Interviewer: How does a binder grip a surface where greasy methionines and prolines lie beside positively charged arginine and lysine? That is the problem at this site on a putative glutaredoxin from Actinomycetes.

The target sequence is: MRDQGSENTEPTGNADDGLVVYWRPMCPFCMKLRAQLRVKGLQYTAVNIWRDPEAAAFVRSVADGNETVPTVTVAGKPMVNPSLNRLVAAVGERAPHLLHRQD

The starting minibinder, 85 residues long, is: GIKLIVEVKKAAEVVDILIDLMMEVAGEAFYPISEFMEYLIDNVDKNIEEIEYDDEKFAKYLRKFLEKAKKKLKKRGKEIEVIEQ

Modelled complex:
């Protein structure tokens, strides 16, 4: 009849209901975004694409074949090199639980 | 060897300035400074009380960078502390 299961029951890889940041060592833009997210208290998973070939392939698939970093996903939706404002707006729309403390 | 002790209070207020300054660094100095910046970012929500560096070449480059950073931060009413022992 009606599906009563949870729609977020399993992430396949790193596509979950949170914020994932794809980065590489010695990338100043990656450093700046990661610092900004920590200052705002937004929890995220950091993935070093130099150590994760599947993550590097994912970035290439959403960044026109390039390993452009920082690249983020918000509840699985990719954003390549987003501004902080656009990223926070996406979090508010797609993963609002990251903006609230649970009670 | 050289002990370089670094204290960063309110890391969140200085990290962007330090990243911008790091982007001006070239050559052999870039790697030690980038390692410090990665540590700072991972600990940006804390007061960093002490980071100890024993490698003389690493400490030399980092100290030179932090001396420049202190001057730039002071002009903006901000501070970091660097102590050599």
């Amino acid at each position: 009849m009606r599906d009563q299961g949870s729609e977020n029951t399993e992430p396949t890889g790193n596509a979950d209901d949170g914020l994932v940041v794809y980065w590489r060592p010695m990338c100043p833009f990656c450093m700046k975004l990661r610092a900004q997210l920590r200052v705002k208290g937004l929890q995220y998973t950091a993935v070093n694409i130099w150590r994760d070939p599947e993550a590097a392939a994912f970035v290439r698939s959403v960044a026109d074949g390039n390993e452009t970093v920082p690249t983020v996903t918000v509840a699985g939706k990719p954003m390549v090199n987003p501004s902080l404002n656009r990223l926070v707006a996406a979090v508010g729309e797609r993963a609002p639980h990251l903006l609230h403390r649970q009670d | 060897g050289i002990k370089l002790i670094v204290e960063v209070k309110k890391a969140a207020e200085v990290v962007d300035i330090l990243i911008d300054l790091m982007m001006e660094v070239a050559g052999e100095a870039f790697y030690p400074i980038s390692e410090f910046m990665e540590y700072l970012i991972d600990n940006v929500d804390k007061n960093i009380e002490e980071i100890e560096y024993d490698d003389e070449k690493f400490a030399k480059y980092l100290r030179k960078f932090l001396e420049k950073a202190k001057k730039k931060l002071k002009k903006r009413g901000k501070e970091i502390e660097v102590i050599e022992q």

Designer: It has to cover nonpolar groups without stranding charges away from water. All structures and binding changes here are computed by a model, not measured.

Interviewer: Each trial is compared with the parent sequence, the best design so far. What does tyrosine in place of the binder's Asn43, in helix 2, do?

Designer: It is predicted to destabilize the complex. Asn43 has no lasting target contact, and the variant cannot be placed reliably, so contacts offer no explanation.

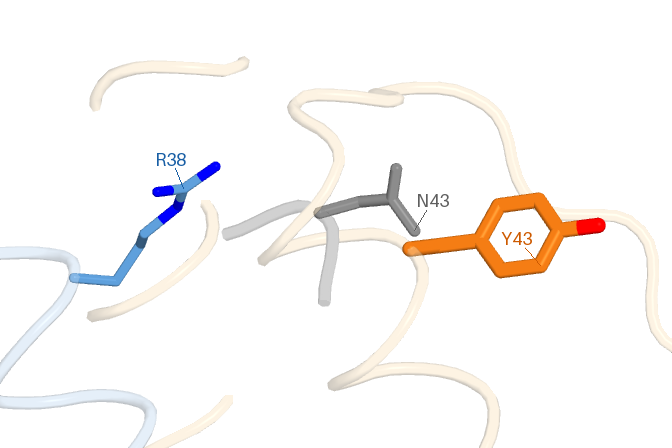
Tyrosine in place of Asn43 near target Arg38, with the old side chain gray, the new one orange and target residues blue. These views use one predicted model apiece and draw its polar contacts as dashes; some don't hold up in repeat predictions, and the text doesn't count them.

Interviewer: And lysine in place of Ile41, on the same helix?

Designer: That is predicted to destabilize the complex greatly. Ile41 nestles against target Met31, Arg34 and Ala35, with a backbone hydrogen bond to target Arg38. The variant has no dependable binding arrangement, plausibly because lysine would bury a positive charge beside arginines.

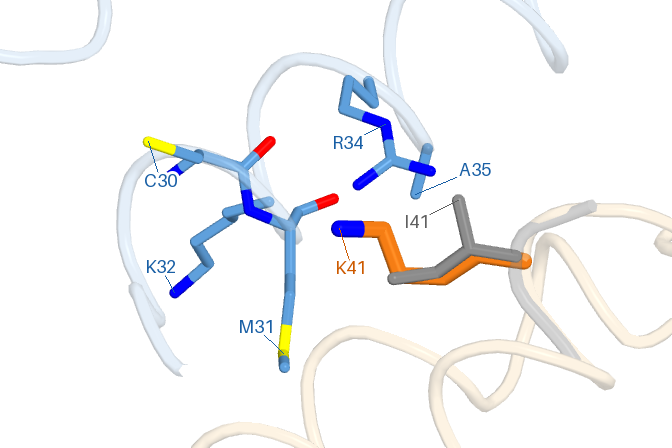
Lysine in place of Ile41, overlaid on the earlier pose, with target Met31, Arg34 and Ala35.

Interviewer: What about glycine in place of loop residue Ala26, with tyrosine in place of Phe30 in helix 2?

Designer: Predicted stability is essentially unchanged, and the parent sequence stays. Neither alanine nor glycine engages the target steadily. Tyrosine keeps phenylalanine's contact with target Met26 and adds a hydrogen bond to its backbone, while binder Met37 reaches target Met31. Extra contacts need not bring a net gain.

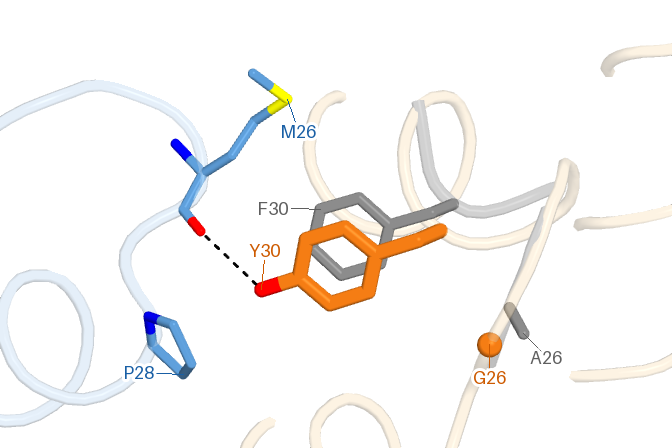
Tyrosine in place of Phe30 and glycine in place of Ala26, with target Met26 and Pro28.

Interviewer: Leucine in place of Met23 in helix 1, and arginine in place of Glu38 in helix 2?

Designer: The pair is predicted to destabilize the complex severely. Met23 rests against target Pro28 and Phe29, while Glu38 touches target Met31 and forms a salt bridge with target Arg34. No trustworthy pose remains. Repulsion between arginines is a likely cause, though leucine may contribute.

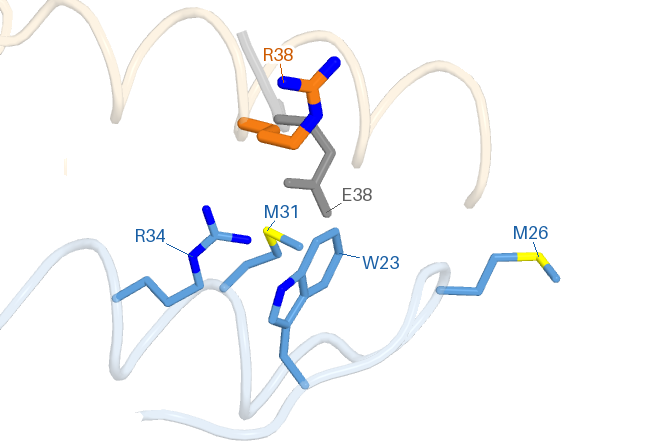
Arginine in place of Glu38, with target Trp23, Met26, Met31 and Arg34.

Interviewer: How about aspartate in place of Glu38, with serine in place of loop residue Ile48?

Designer: Together they are predicted to stabilize the complex, and both enter the parent sequence. The shorter acid keeps the bridge to target Arg34 and meets target Trp23 instead of Met31, which binder Met37 now covers. Binder Val44 and Asp45 lose their hold on target Arg38. Position 48 has no steady target contact either way, but its share cannot be separated.

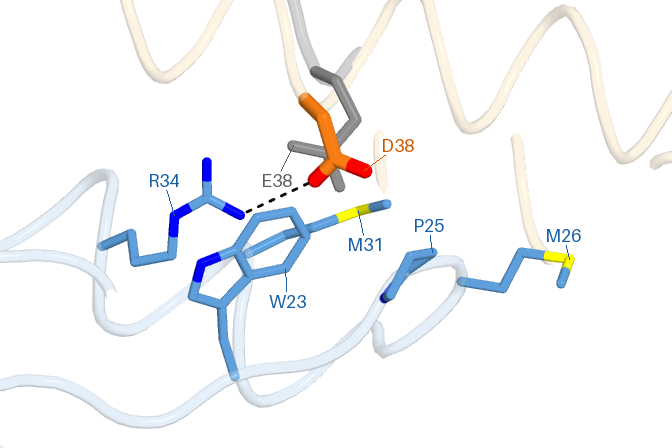
Aspartate in place of Glu38, with target Trp23, Met31 and Arg34.

Interviewer: Isoleucine in place of Asp42 in helix 2, plus alanine in place of Asp45 in the following loop?

Designer: A large destabilization is predicted. Asp42 supplies a salt bridge to target Arg34 and a backbone hydrogen bond to target Arg38, which Asp45 only grazes. The variant finds no convincing placement, perhaps because nonpolar side chains cannot balance those arginines.

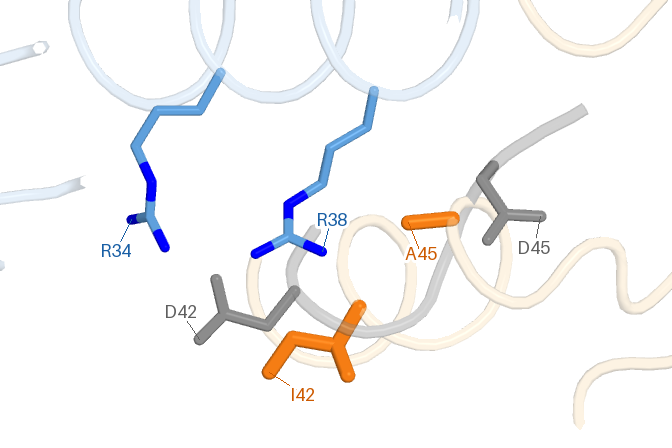
Isoleucine in place of Asp42 and alanine in place of Asp45, with target Arg34 and Arg38.

Interviewer: And glutamine in place of Asp42, alone?

Designer: This too is predicted to destabilize the complex greatly, leaving its geometry uncertain. Glutamine can form hydrogen bonds but, like isoleucine, has no charge. Both trials suggest that the salt bridge to target Arg34 matters.

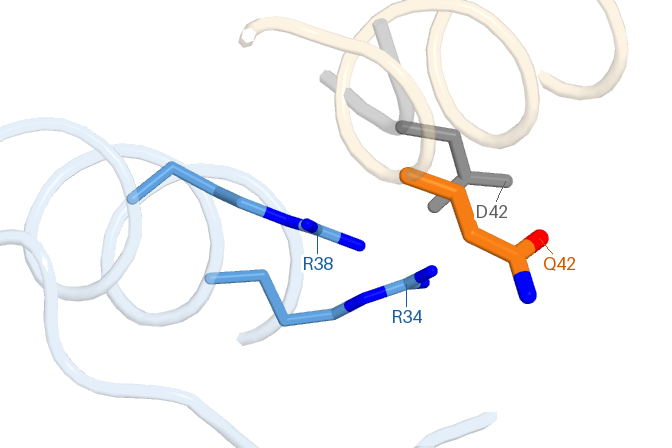
Glutamine in place of Asp42, with target Arg34 and Arg38.

Interviewer: What happens with phenylalanine in place of Val15, in helix 1?

Designer: The substitution is predicted to stabilize the complex and is carried forward. Both side chains lie against target Ala35, whose small size probably leaves room for the ring to cover more surface. Binder Val44 regains contact with target Arg38, while binder Asp16 loses a salt bridge to target Lys32.

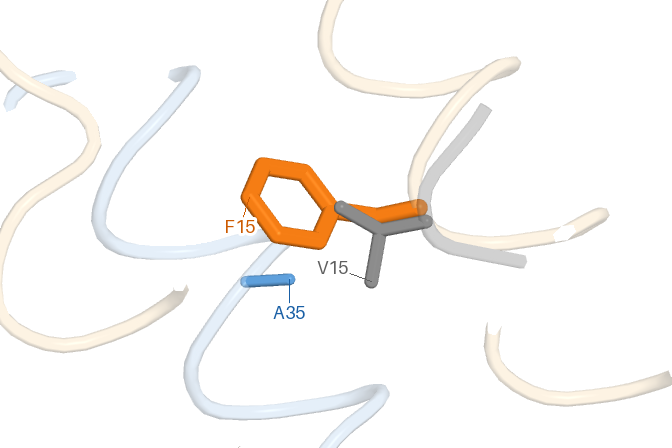
Phenylalanine in place of Val15, with target Ala35.

Interviewer: Isoleucine in place of Lys10, in a loop?

Designer: The model predicts a more stable complex, so Ile10 joins the parent sequence. Lysine has no steady partner on the target, whereas isoleucine meets target Val39, apparently extending the hydrophobic interface. The gain comes although binder Ile19 parts from target Pro28, and binder Val44 from target Arg38.

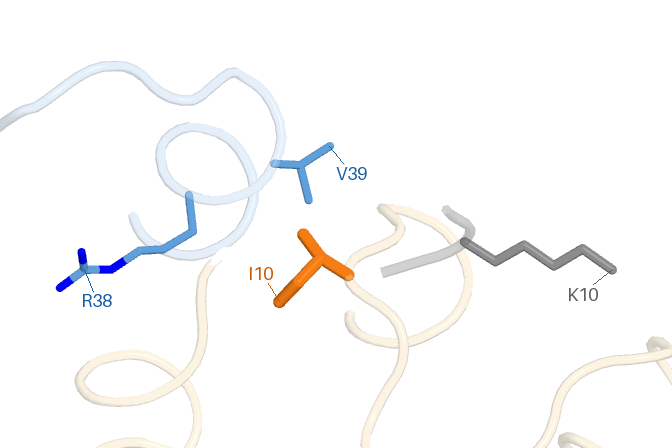
Isoleucine in place of Lys10, with the old binder overlaid on the new pose beside target Arg38 and Val39.

Interviewer: What of asparagine in place of Asp16 in helix 1, with glutamate in place of Asp38?

Designer: They are predicted to destabilize the complex strongly. Asn16 leans on target Lys32, which Asp16 only brushes. Glu38 retains target Trp23 and Arg34 and adds Met31. Binder Ile19 and Asp20 also gain contacts, but binder Tyr31 and Ser34 leave target Met26. The longer acid may shift helix 2, though the lost charge at position 16 could also matter.

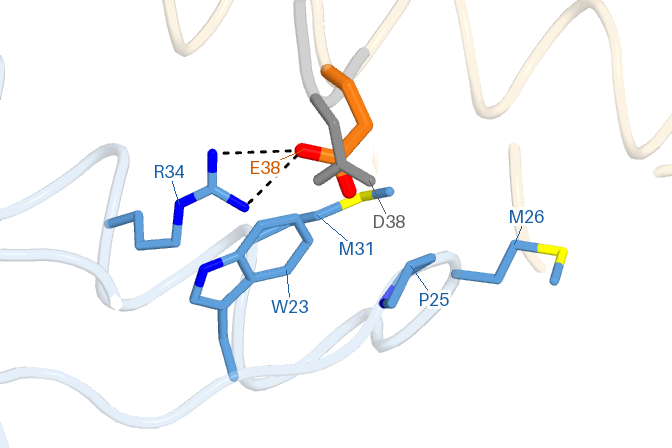
Glutamate in place of Asp38, with target Trp23, Met26, Met31 and Arg34.

Interviewer: Serine in place of Ile10, together with lysine in place of Ser34 in helix 2?

Designer: Predicted stability falls sharply, and no reliable pose emerges. In the parent sequence, Ile10 touches target Val39 and Ser34 touches target Met26. Serine offers less hydrophobic surface, and a long, charged lysine may crowd the methionine. Either could be responsible.

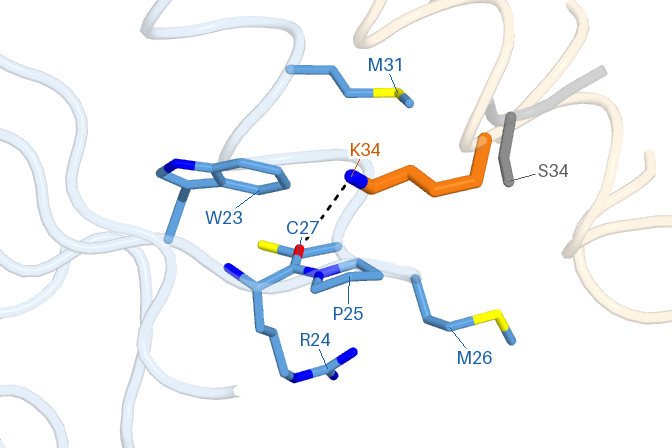
Lysine in place of Ser34, with target Trp23, Met26 and Met31.

Interviewer: What does tyrosine in place of Phe30 do on its own?

Designer: Here it is predicted to destabilize the complex greatly. The ring again keeps its contact with target Met26 and gains a hydrogen bond to that backbone, but binder Ile10 loses target Val39. The earlier, neutral trial includes Gly26 and has no Ile10 contact to lose, so the effect seems to depend on the surrounding sequence.

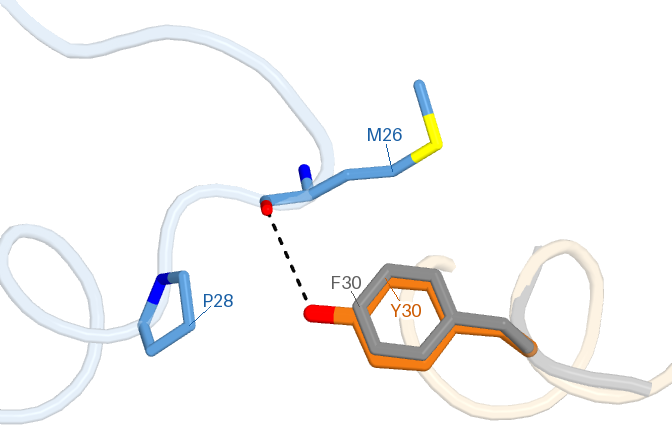
Tyrosine in place of Phe30, with target Met26 and Pro28.

Interviewer: And tyrosine in place of Phe65, in helix 3?

Designer: The prediction is a much less stable complex. Neither ring engages the target steadily, yet binder Ile10 loses target Val39 and Ile41 loses its backbone hydrogen bond to target Arg38, while binder Asp20 and Val44 gain contacts. The hydroxyl may disturb the binder's own packing and so reshape its binding face.

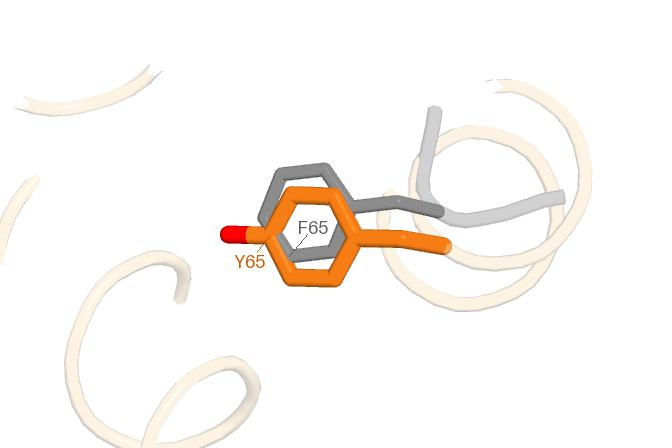
Tyrosine in place of Phe65, with no target residue close enough to draw.

Interviewer: Aspartate in place of Lys60, also in helix 3?

Designer: This charge reversal is predicted to destabilize the complex severely. Neither residue has a persistent target contact, and the interface contacts leave the result unexplained.

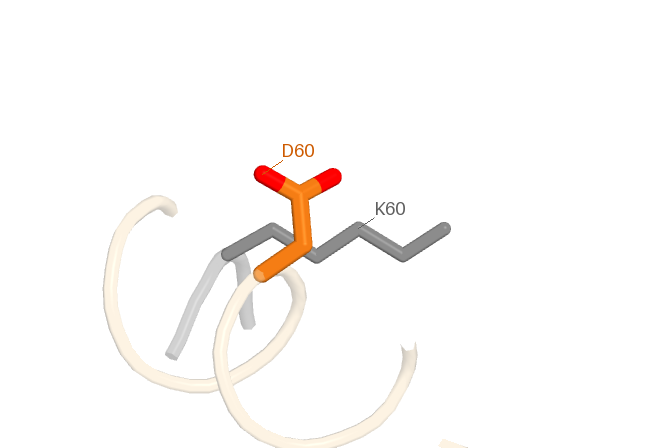
Aspartate in place of Lys60, with no target residue near enough to show.

Interviewer: How does valine in place of Ile41 fare?

Designer: It is predicted to destabilize the complex greatly. Valine keeps isoleucine's target partners, and binder Ile19, Asp38 and Val44 gain contacts, but binder Ile10 and Phe15 both lose target Val39. A side chain just one carbon smaller may let the binder settle at a different angle.

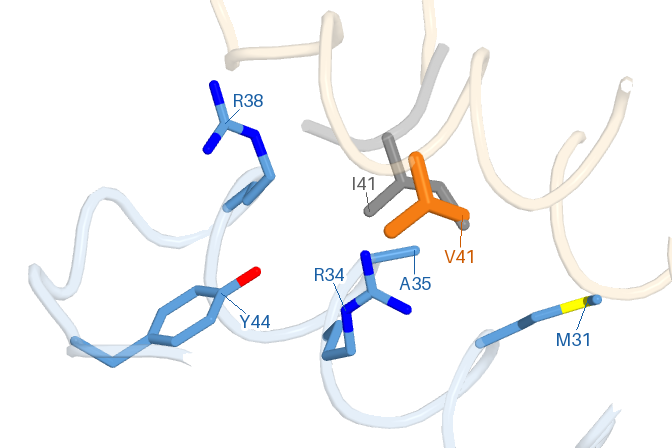
Valine in place of Ile41, with target Met31, Arg34, Ala35 and Arg38.

Interviewer: Lysine in place of Glu7 in strand 1, with valine in place of Met23?

Designer: These are predicted to stabilize the complex, and both are kept. Valine preserves methionine's contact with target Pro28, while position 7 has no steady target contact before or after. Binder Val44 takes over from Asp42 in making a backbone hydrogen bond to target Arg38. Valine has less flexibility to lose on binding, which may help, but neither substitution is isolated.

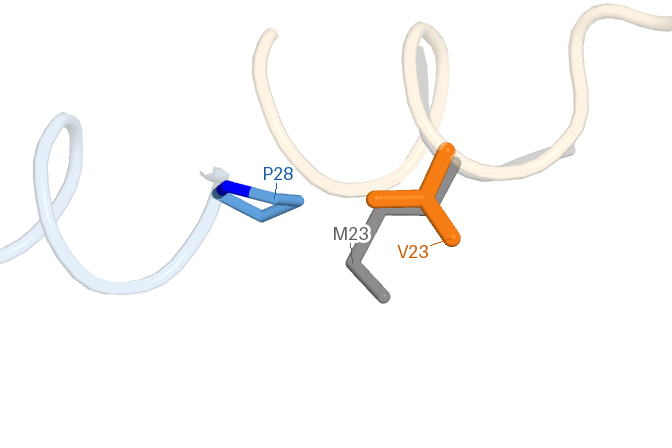
Valine in place of Met23, with target Pro28.

Interviewer: Which design is best overall?

Designer: That one, whose complex is predicted to be far more stable than the starting complex. It carries Lys7, Ile10, Phe15, Val23, Asp38 and Ser48.

Its sequence is: GIKLIVKVKIAAEVFDILIDLMVEVAGEAFYPISEFMDYLIDNVDKNSEEIEYDDEKFAKYLRKFLEKAKKKLKKRGKEIEVIEQ

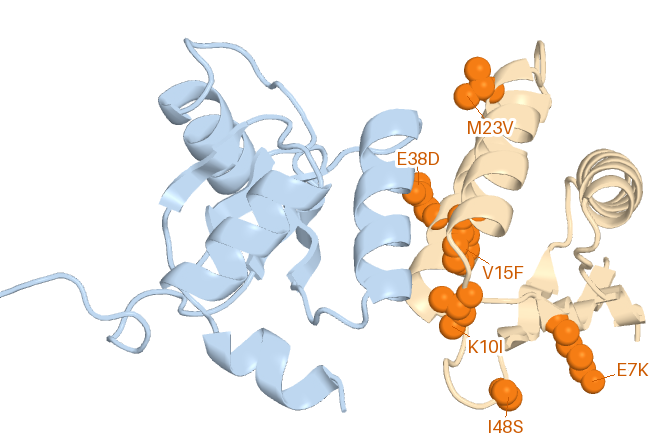
The final complex, with the target pale blue, the binder pale orange and side chains that differ from the start as orange spheres.

Interviewer: So what does this target want from a binder?

Designer: The predictions favor a hydrophobic face edged with acids. Binder Ile41 sits against target Met31 and Ala35, while a ring at 15 and isoleucine at 10 extend coverage to target Val39. Nonpolar binder residues 19, 22 and 23 cover target Pro28, and binder Phe30, Tyr31 and Ser34 meet target Met26. Aspartates at 38 and 42 pair with target Arg34, and those at 16 and 20 with target Lys32.

The predictions disfavor charging or shortening Ile41, neutralizing Asp42, reversing the charge of Lys60, and adding a hydroxyl to Phe65, or to Phe30 in the later parent sequence. Paired substitutions also caution against positive charges at binder positions 34 and 38. Above all, avoid judging a new contact alone, since several strongly disfavored variants gain one while losing their reach to target Val39.